The target is an AtpZ/AtpI family protein from Balneolaceae.

Target sequence: MLHNLLPDKYAEYVGLGAEIAVSMALPIVAGYFLDEYFQLSPWLTLTGVLVGMLNFGLMIARIAKKLNQDDDK

Starting minibinder sequence: SPEVKEAIKFIKYITGIQANIIFNVKKEIERKLKRRKEELKKEGSEEIKKKIEELESMLFELLFYFNAFQIILKGIIDFIEANN

This is the structural model for those sequences.
Amino acid sequence: MLHNLLPDKYAEYVGLGAEIAVSMALPIVAGYFLDEYFQLSPWLTLTGVLVGMLNFGLMIARIAKKLNQDDDK
Amino acid sequence: SPEVKEAIKFIKYITGIQANIIFNVKKEIERKLKRRKEELKKEGSEEIKKKIEELESMLFELLFYFNAFQIILKGIIDFIEANN
Repeated sequence: MLHNLLPDKYAEYVGLGAEIAVSMALPIVAGYFLDEYFQLSPWLTLTGVLVGMLNFGLMIARIAKKLNQDDDK
Repeated sequence: SPEVKEAIKFIKYITGIQANIIFNVKKEIERKLKRRKEELKKEGSEEIKKKIEELESMLFELLFYFNAFQIILKGIIDFIEANN
């Protein structure tokens, strides 16, 4: 959807940035608000941080895999 | 709260592991960039230029998003420590 509104070059950067922002920020923000609702502060925020770290670790793994394919020589 | 402090300590430990992995990946990308740039000097080709561009893109992606995540993480930890 969003990619149809942008040139293909910029759509790639926007999509990648949005994916990373969502995967890192959303679990933390959700955890913060759930902490307020359930009065568990800061435990669900900390859980969100761990989820964000997992998502970031998956991004690192994707880069490492792509790097090994390029080192085919 | 001692439990929260231990959880933050664990998160900082995981951050260190991620930083070390990223440093190693960064070194590998830089090594391959050096090799491809030397190949380009000997006989430049479009294939080699494309590989260099791909490596530079991966390096930018790795470092930019790692730094962005570290800034976010520092802010969250500082907020939690200040309020607990």

Every structure here, like the effect of every mutation, was computed rather than measured.

We began with Q18G, in the binder's first helix, where the glutamine hydrogen-bonded to the backbone of target M53. Predicted affinity decreased, so the starting design remained the template, the best design so far, on which each variant was built and against which it was judged. The variant could not be placed reliably on the target. Glycine gives up the side-chain hydrogen bond and tends to loosen a helix, and either may have mattered.

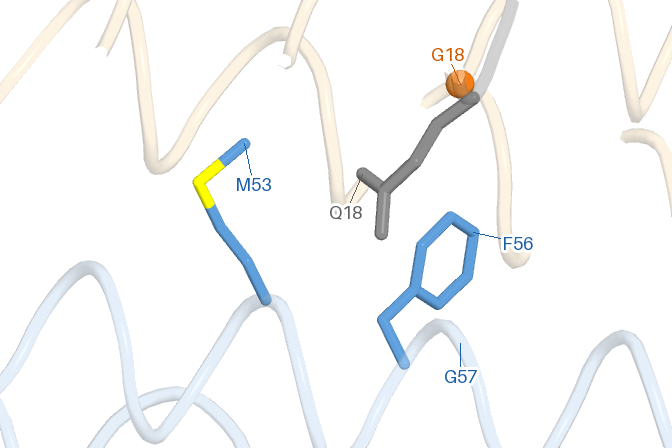
Q18G beside target M53, F56 and G57, with the old side chain gray, the new residue orange and the target's residues blue. The close-ups each come from a single predicted structure, whose polar contacts are dashed; the text goes by what most predictions agree on, which may be fewer bonds.

Further along that helix, R36K replaced an arginine that only grazed target D70. Predicted affinity stayed about the same, and the template was kept. The lysine found no lasting partner, and binder R35 lost its salt bridge to target D71, which suggests that this bridge contributed little.

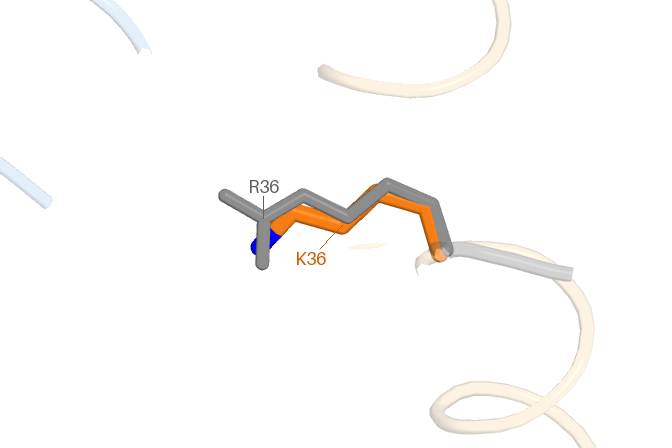
R36K, with no target residue close enough to be drawn.

T15V/I21F changed first-helix residues that lightly touched target M53 and I60, respectively. There was no real change in predicted affinity, and neither mutation was retained. The valine still only brushed M53, while the phenylalanine packed against I60, apparently without much benefit from its larger surface.

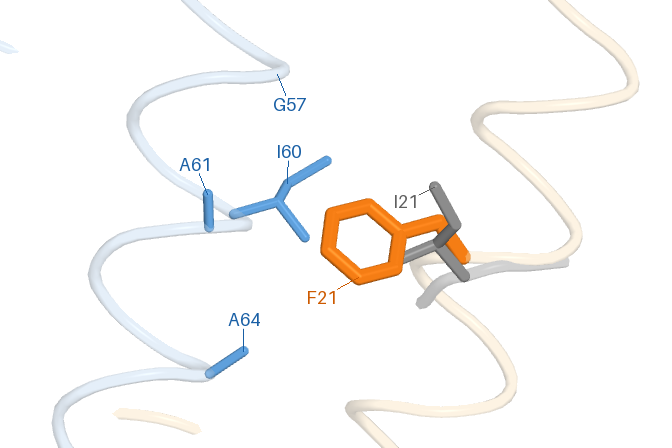
I21F with target G57, I60, A61 and A64.

In the binder's second helix, E61M replaced a glutamate resting on target I63. Predicted affinity held level, so the glutamate stayed. Methionine reached target L16 as well as I63, but other contacts shifted, and binder F69 came off target F56. The gains and losses may have cancelled.

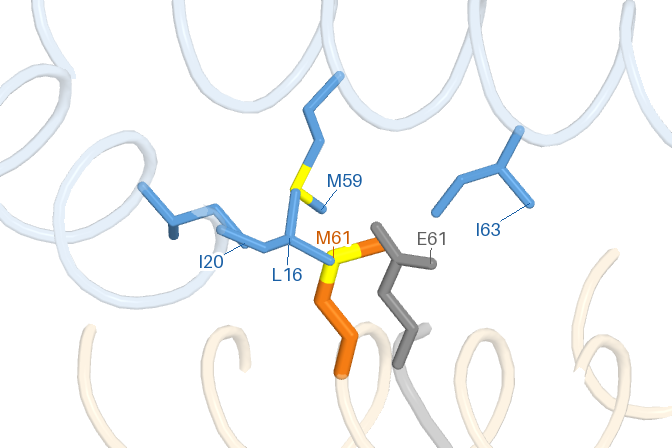
E61M with target L16, I20, M59 and I63.

Next came E3L/M58Y. Binder E3 lay against target W43, and binder M58, in the second helix, against target K66 and L67. The pair left predicted affinity essentially unchanged and was set aside. Leucine kept the W43 contact and tyrosine added target I63, while binder F69 again lost target F56. Both positions seemed tolerant of a different side chain.

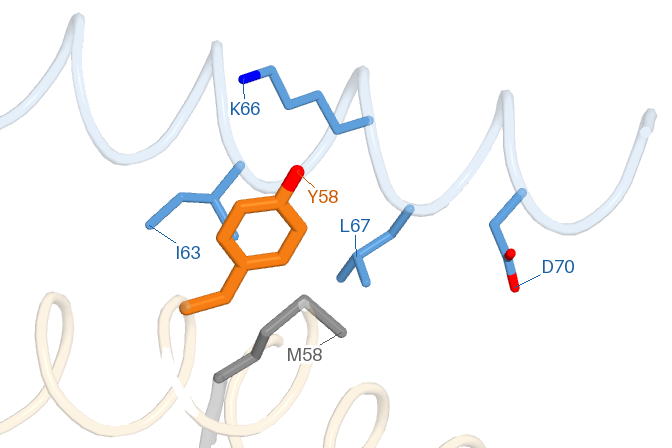
M58Y with target I63, K66, L67 and D70.

T15L returned to the threonine that skimmed target M53. Predicted affinity hardly moved, and the template stood. Leucine did pack against M53, and binder L73 settled onto target V49, so closer hydrophobic contact here was evidently not enough in itself.

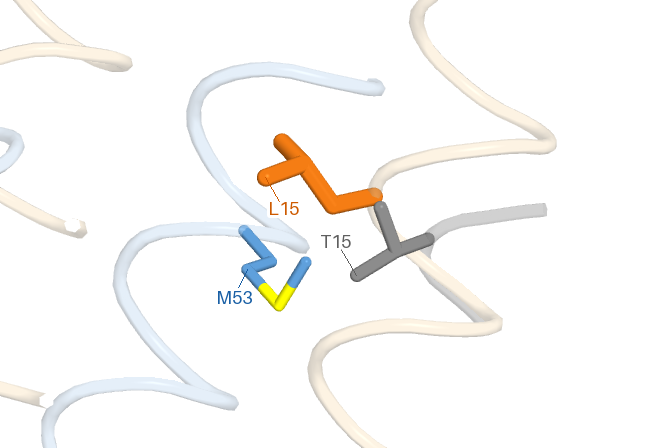
T15L beside target M53.

L73E altered a second-helix leucine that was only just in contact with target V49. Predicted affinity decreased, and the mutation was dropped. No dependable binding arrangement emerged, so there were no new contacts to read. A plausible explanation is the cost of pulling a charge out of water and placing it beside nonpolar target side chains.

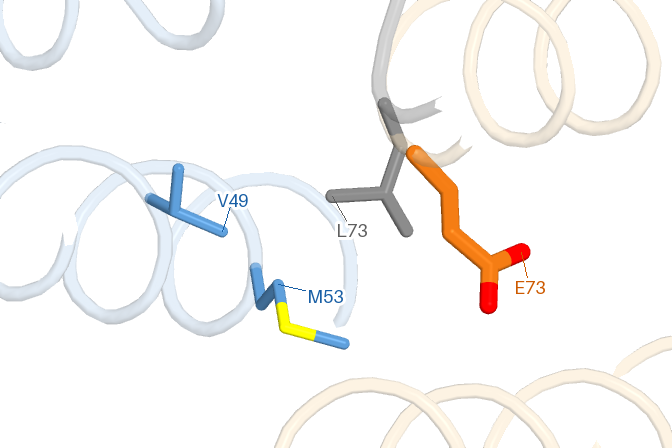
L73E with target V49 and M53.

Y65K, midway along the second helix, replaced a tyrosine lying across target G17, I20 and M59. Predicted affinity increased, and this variant became the template. The lysine still packed against I20 and M59, and it both touched target E19 and formed a salt bridge with it. Nearby, binder F60 met target L16 and binder A68 met target I20, although binder E61 came close to the like charge of E19. Lysine probably suited the site because its hydrocarbon stem could cover nonpolar surface while its tip paired with the acid.

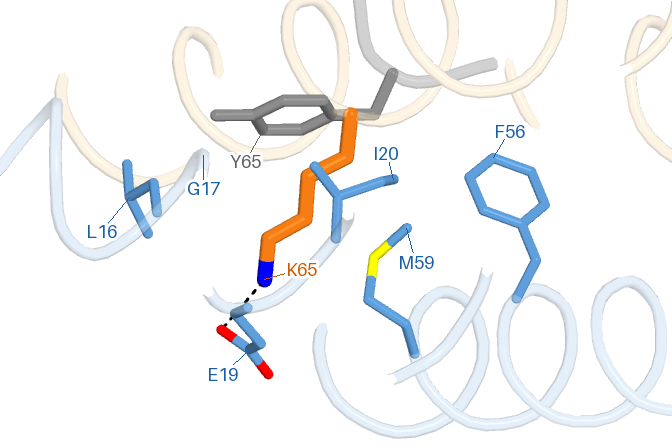
Y65K with target L16, G17, E19, I20, F56 and M59.

E54R/L55R sat early in the second helix, where binder E54 was near the similarly charged target D70 and binder L55 grazed target L67. The result was a large decrease in predicted affinity, and the pair was discarded. Yet the new contacts looked attractive: R54 formed a salt bridge with target D70, and R55 with target D71 while packing against L67. Elsewhere, binder F10 lost target L50, and binder K32 lost its hydrogen bond to the L67 backbone. Perhaps the new bridges could not make up for a disturbed first helix.

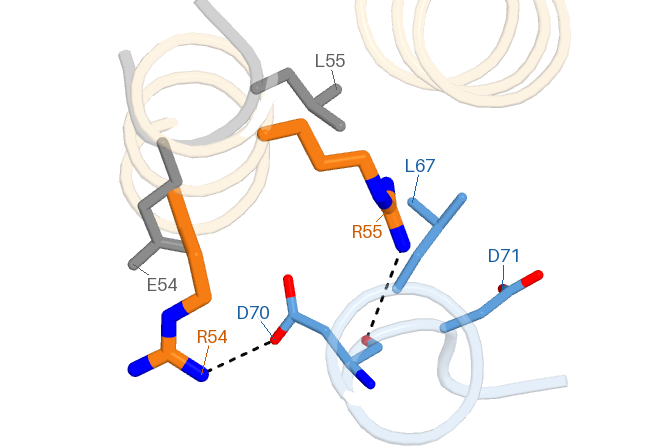
E54R/L55R with target L67, D70 and D71.

T15A shortened the first-helix threonine at the fringe of target M53. Predicted affinity increased, and the mutation joined Y65K in the template. Alanine itself scarcely touched M53, but binder I11, I72 and I76 gained packing against target L50, M24 and T45, respectively. Binder F69 lost target G52, and binder K65 stopped packing against target E19 while keeping the salt bridge. A small, helix-favoring residue may have let the helices seat better, a benefit that valine and leucine had not shown on the earlier template.

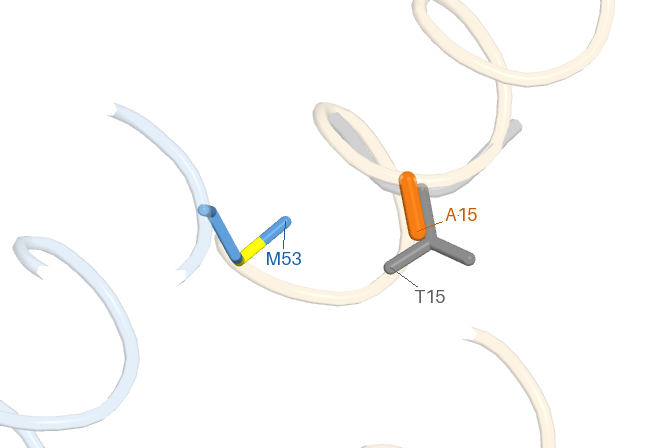
T15A beside target M53.

E3L/Q18D changed the glutamate on target W43 and the glutamine bonded to the backbone of target M53. Predicted affinity decreased sharply, leaving the template as it was. Leucine still covered W43, but aspartate lost the hydrogen bond and only brushed target M53 and F56. Suspicion falls on Q18D, although it was not tested alone: E3L had been tolerated in another pair, and aspartate is shorter than glutamine and lacks its amide donor.

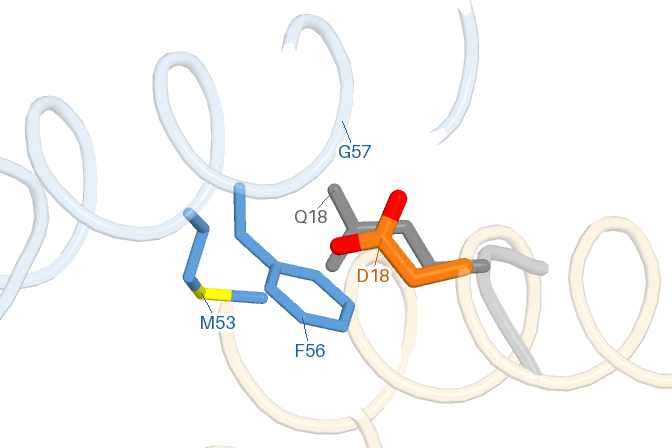
Q18D with target M53, F56 and G57.

In R36K/F69Y, the original arginine had glancing contact with target D70 and D71, and the second-helix phenylalanine sat among target M24, M53 and F56. Predicted affinity was about the same, and neither mutation went forward. Tyrosine kept the ring's partners, while lysine had no stable contact. Binder R35 lost its bridge to D71, binder K51 gained one to D70, and binder L62 met target I60, apparently an even trade.

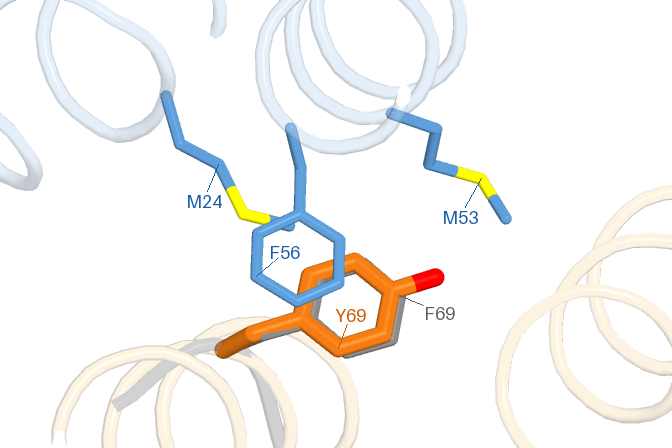
F69Y, from R36K/F69Y, with target M24, M53 and F56.

F69Y then came alone, changing the same ring against target M24, M53 and F56. Again predicted affinity was steady, and phenylalanine stayed. The contacts were preserved, which suggests that the aromatic ring did the work and the hydroxyl was merely accommodated.

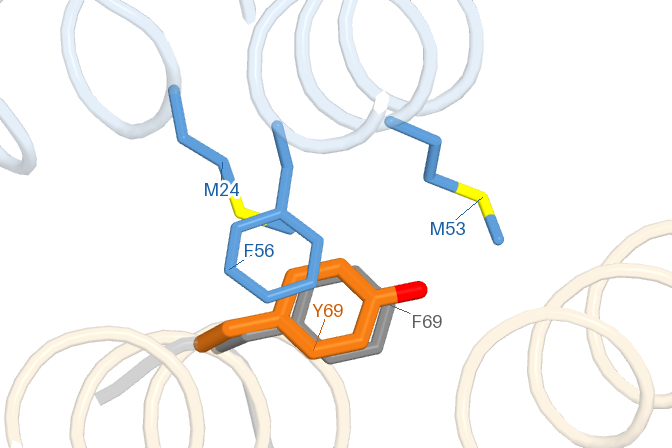
F69Y with target M24, M53 and F56.

K65W/L73K changed two second-helix residues. Binder K65 bridged to target E19 and lay on target I20 and M59, near the like charge of target R62, while binder L73 now rested on target M24. Predicted affinity decreased greatly, and both mutations were rejected. Tryptophan packed against target G17 and M24 with no salt bridge, and the new lysine only skimmed target V49 and M53. Binder F60 and A68 lost their packing, though binder I11 and Q18 gained some. Removing a paired charge and adding one beside nonpolar surface could each have hurt.

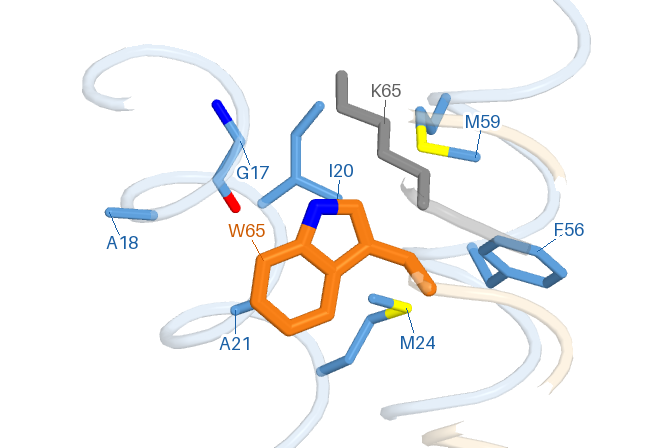
K65W with target G17, A18, I20, A21, M24, F56 and M59.

L73V trimmed the same leucine on target M24. It decreased predicted affinity, so leucine was retained. Valine made no consistent contact, and binder I76 came away from target T45. Taken with the glutamate result, this suggests that the position needed reach as well as nonpolar character, though valine's weaker preference for helices may also have counted.

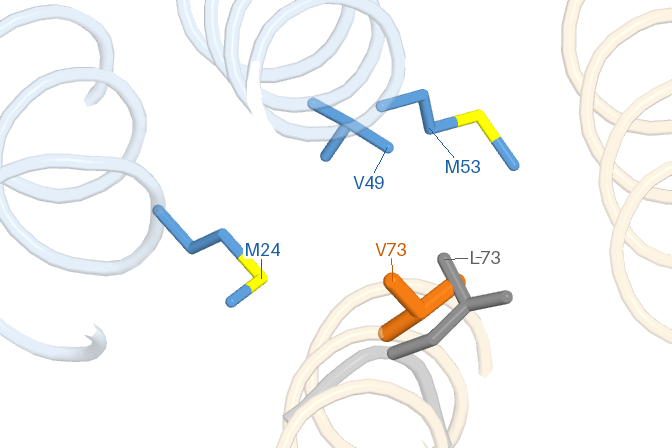
L73V with target M24, V49 and M53.

R36N revisited the arginine at the edge of target D70 and D71. No appreciable shift in predicted affinity followed, and the template was unchanged. Like lysine, asparagine had no steady partner, and binder R35 again lost its bridge to D71. This charged edge appeared to matter little.

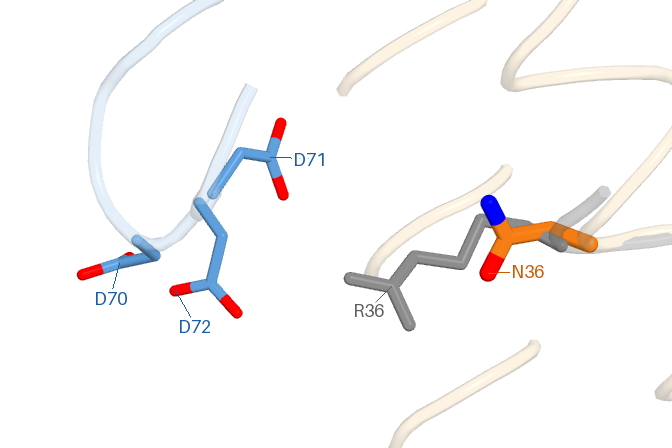
R36N with target D70, D71 and D72.

I22V/I76A shortened an isoleucine in each helix. Binder I22 touched target F56 and I60, and binder I76 touched target I28, T45 and V49. Predicted affinity increased, and both mutations entered the template. Valine kept its partners, whereas alanine retained only I28. Meanwhile binder Q18 gained packing against target F56, and binder I72 against target A25. Less bulk may have let these neighbors approach more closely, but neither mutation can be credited separately.

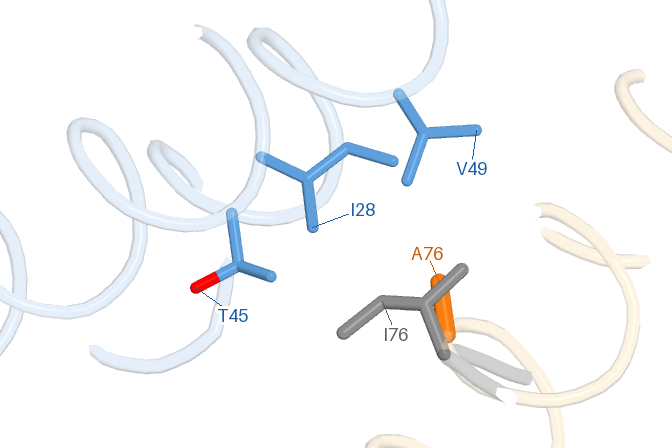
I76A with target I28, T45 and V49.

That made T15A/I22V/Y65K/I76A the best design overall, with a confidently modelled interface and a large increase in predicted affinity over the start.

Its sequence: SPEVKEAIKFIKYIAGIQANIVFNVKKEIERKLKRRKEELKKEGSEEIKKKIEELESMLFELLFKFNAFQIILKGAIDFIEANN

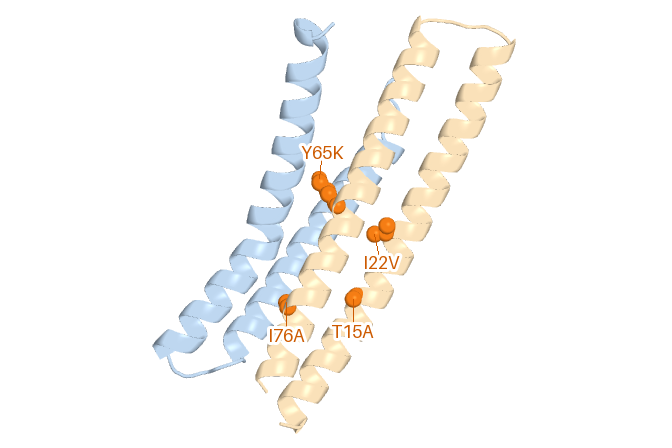
The whole final complex, with the target pale blue, the binder pale orange and the side chains of T15A/I22V/Y65K/I76A as orange spheres.

So what does this target want from a binder? The predictions favor a long, mostly nonpolar face fitted closely to its helices. Binder V4 and I80 cover the region around target P42, binder I11, I14, F69, I72 and L73 meet the surface around target M24 and M53, and binder I29, M58 and L62 cover the stretch from target I63 to L67. Within that face, the predictions favor leucine at binder position 73 and accept phenylalanine or tyrosine at 69. They also favor well-placed polar groups: glutamine at 18 for the backbone of target M53, and lysine at 65 for target E19. Smaller residues are preferred at 15, as alanine, and at 22 and 76, as a valine and alanine tested only together.

The predictions argue against shortening binder Q18, against shortening or charging binder L73, and against paired arginines at binder positions 54 and 55. They give little reason to add bulk at 15, 21 or 58, or to pursue salt bridges to target D70 and D71. The mutations they favor are those accompanied by new packing of other binder residues against the target's nonpolar surface.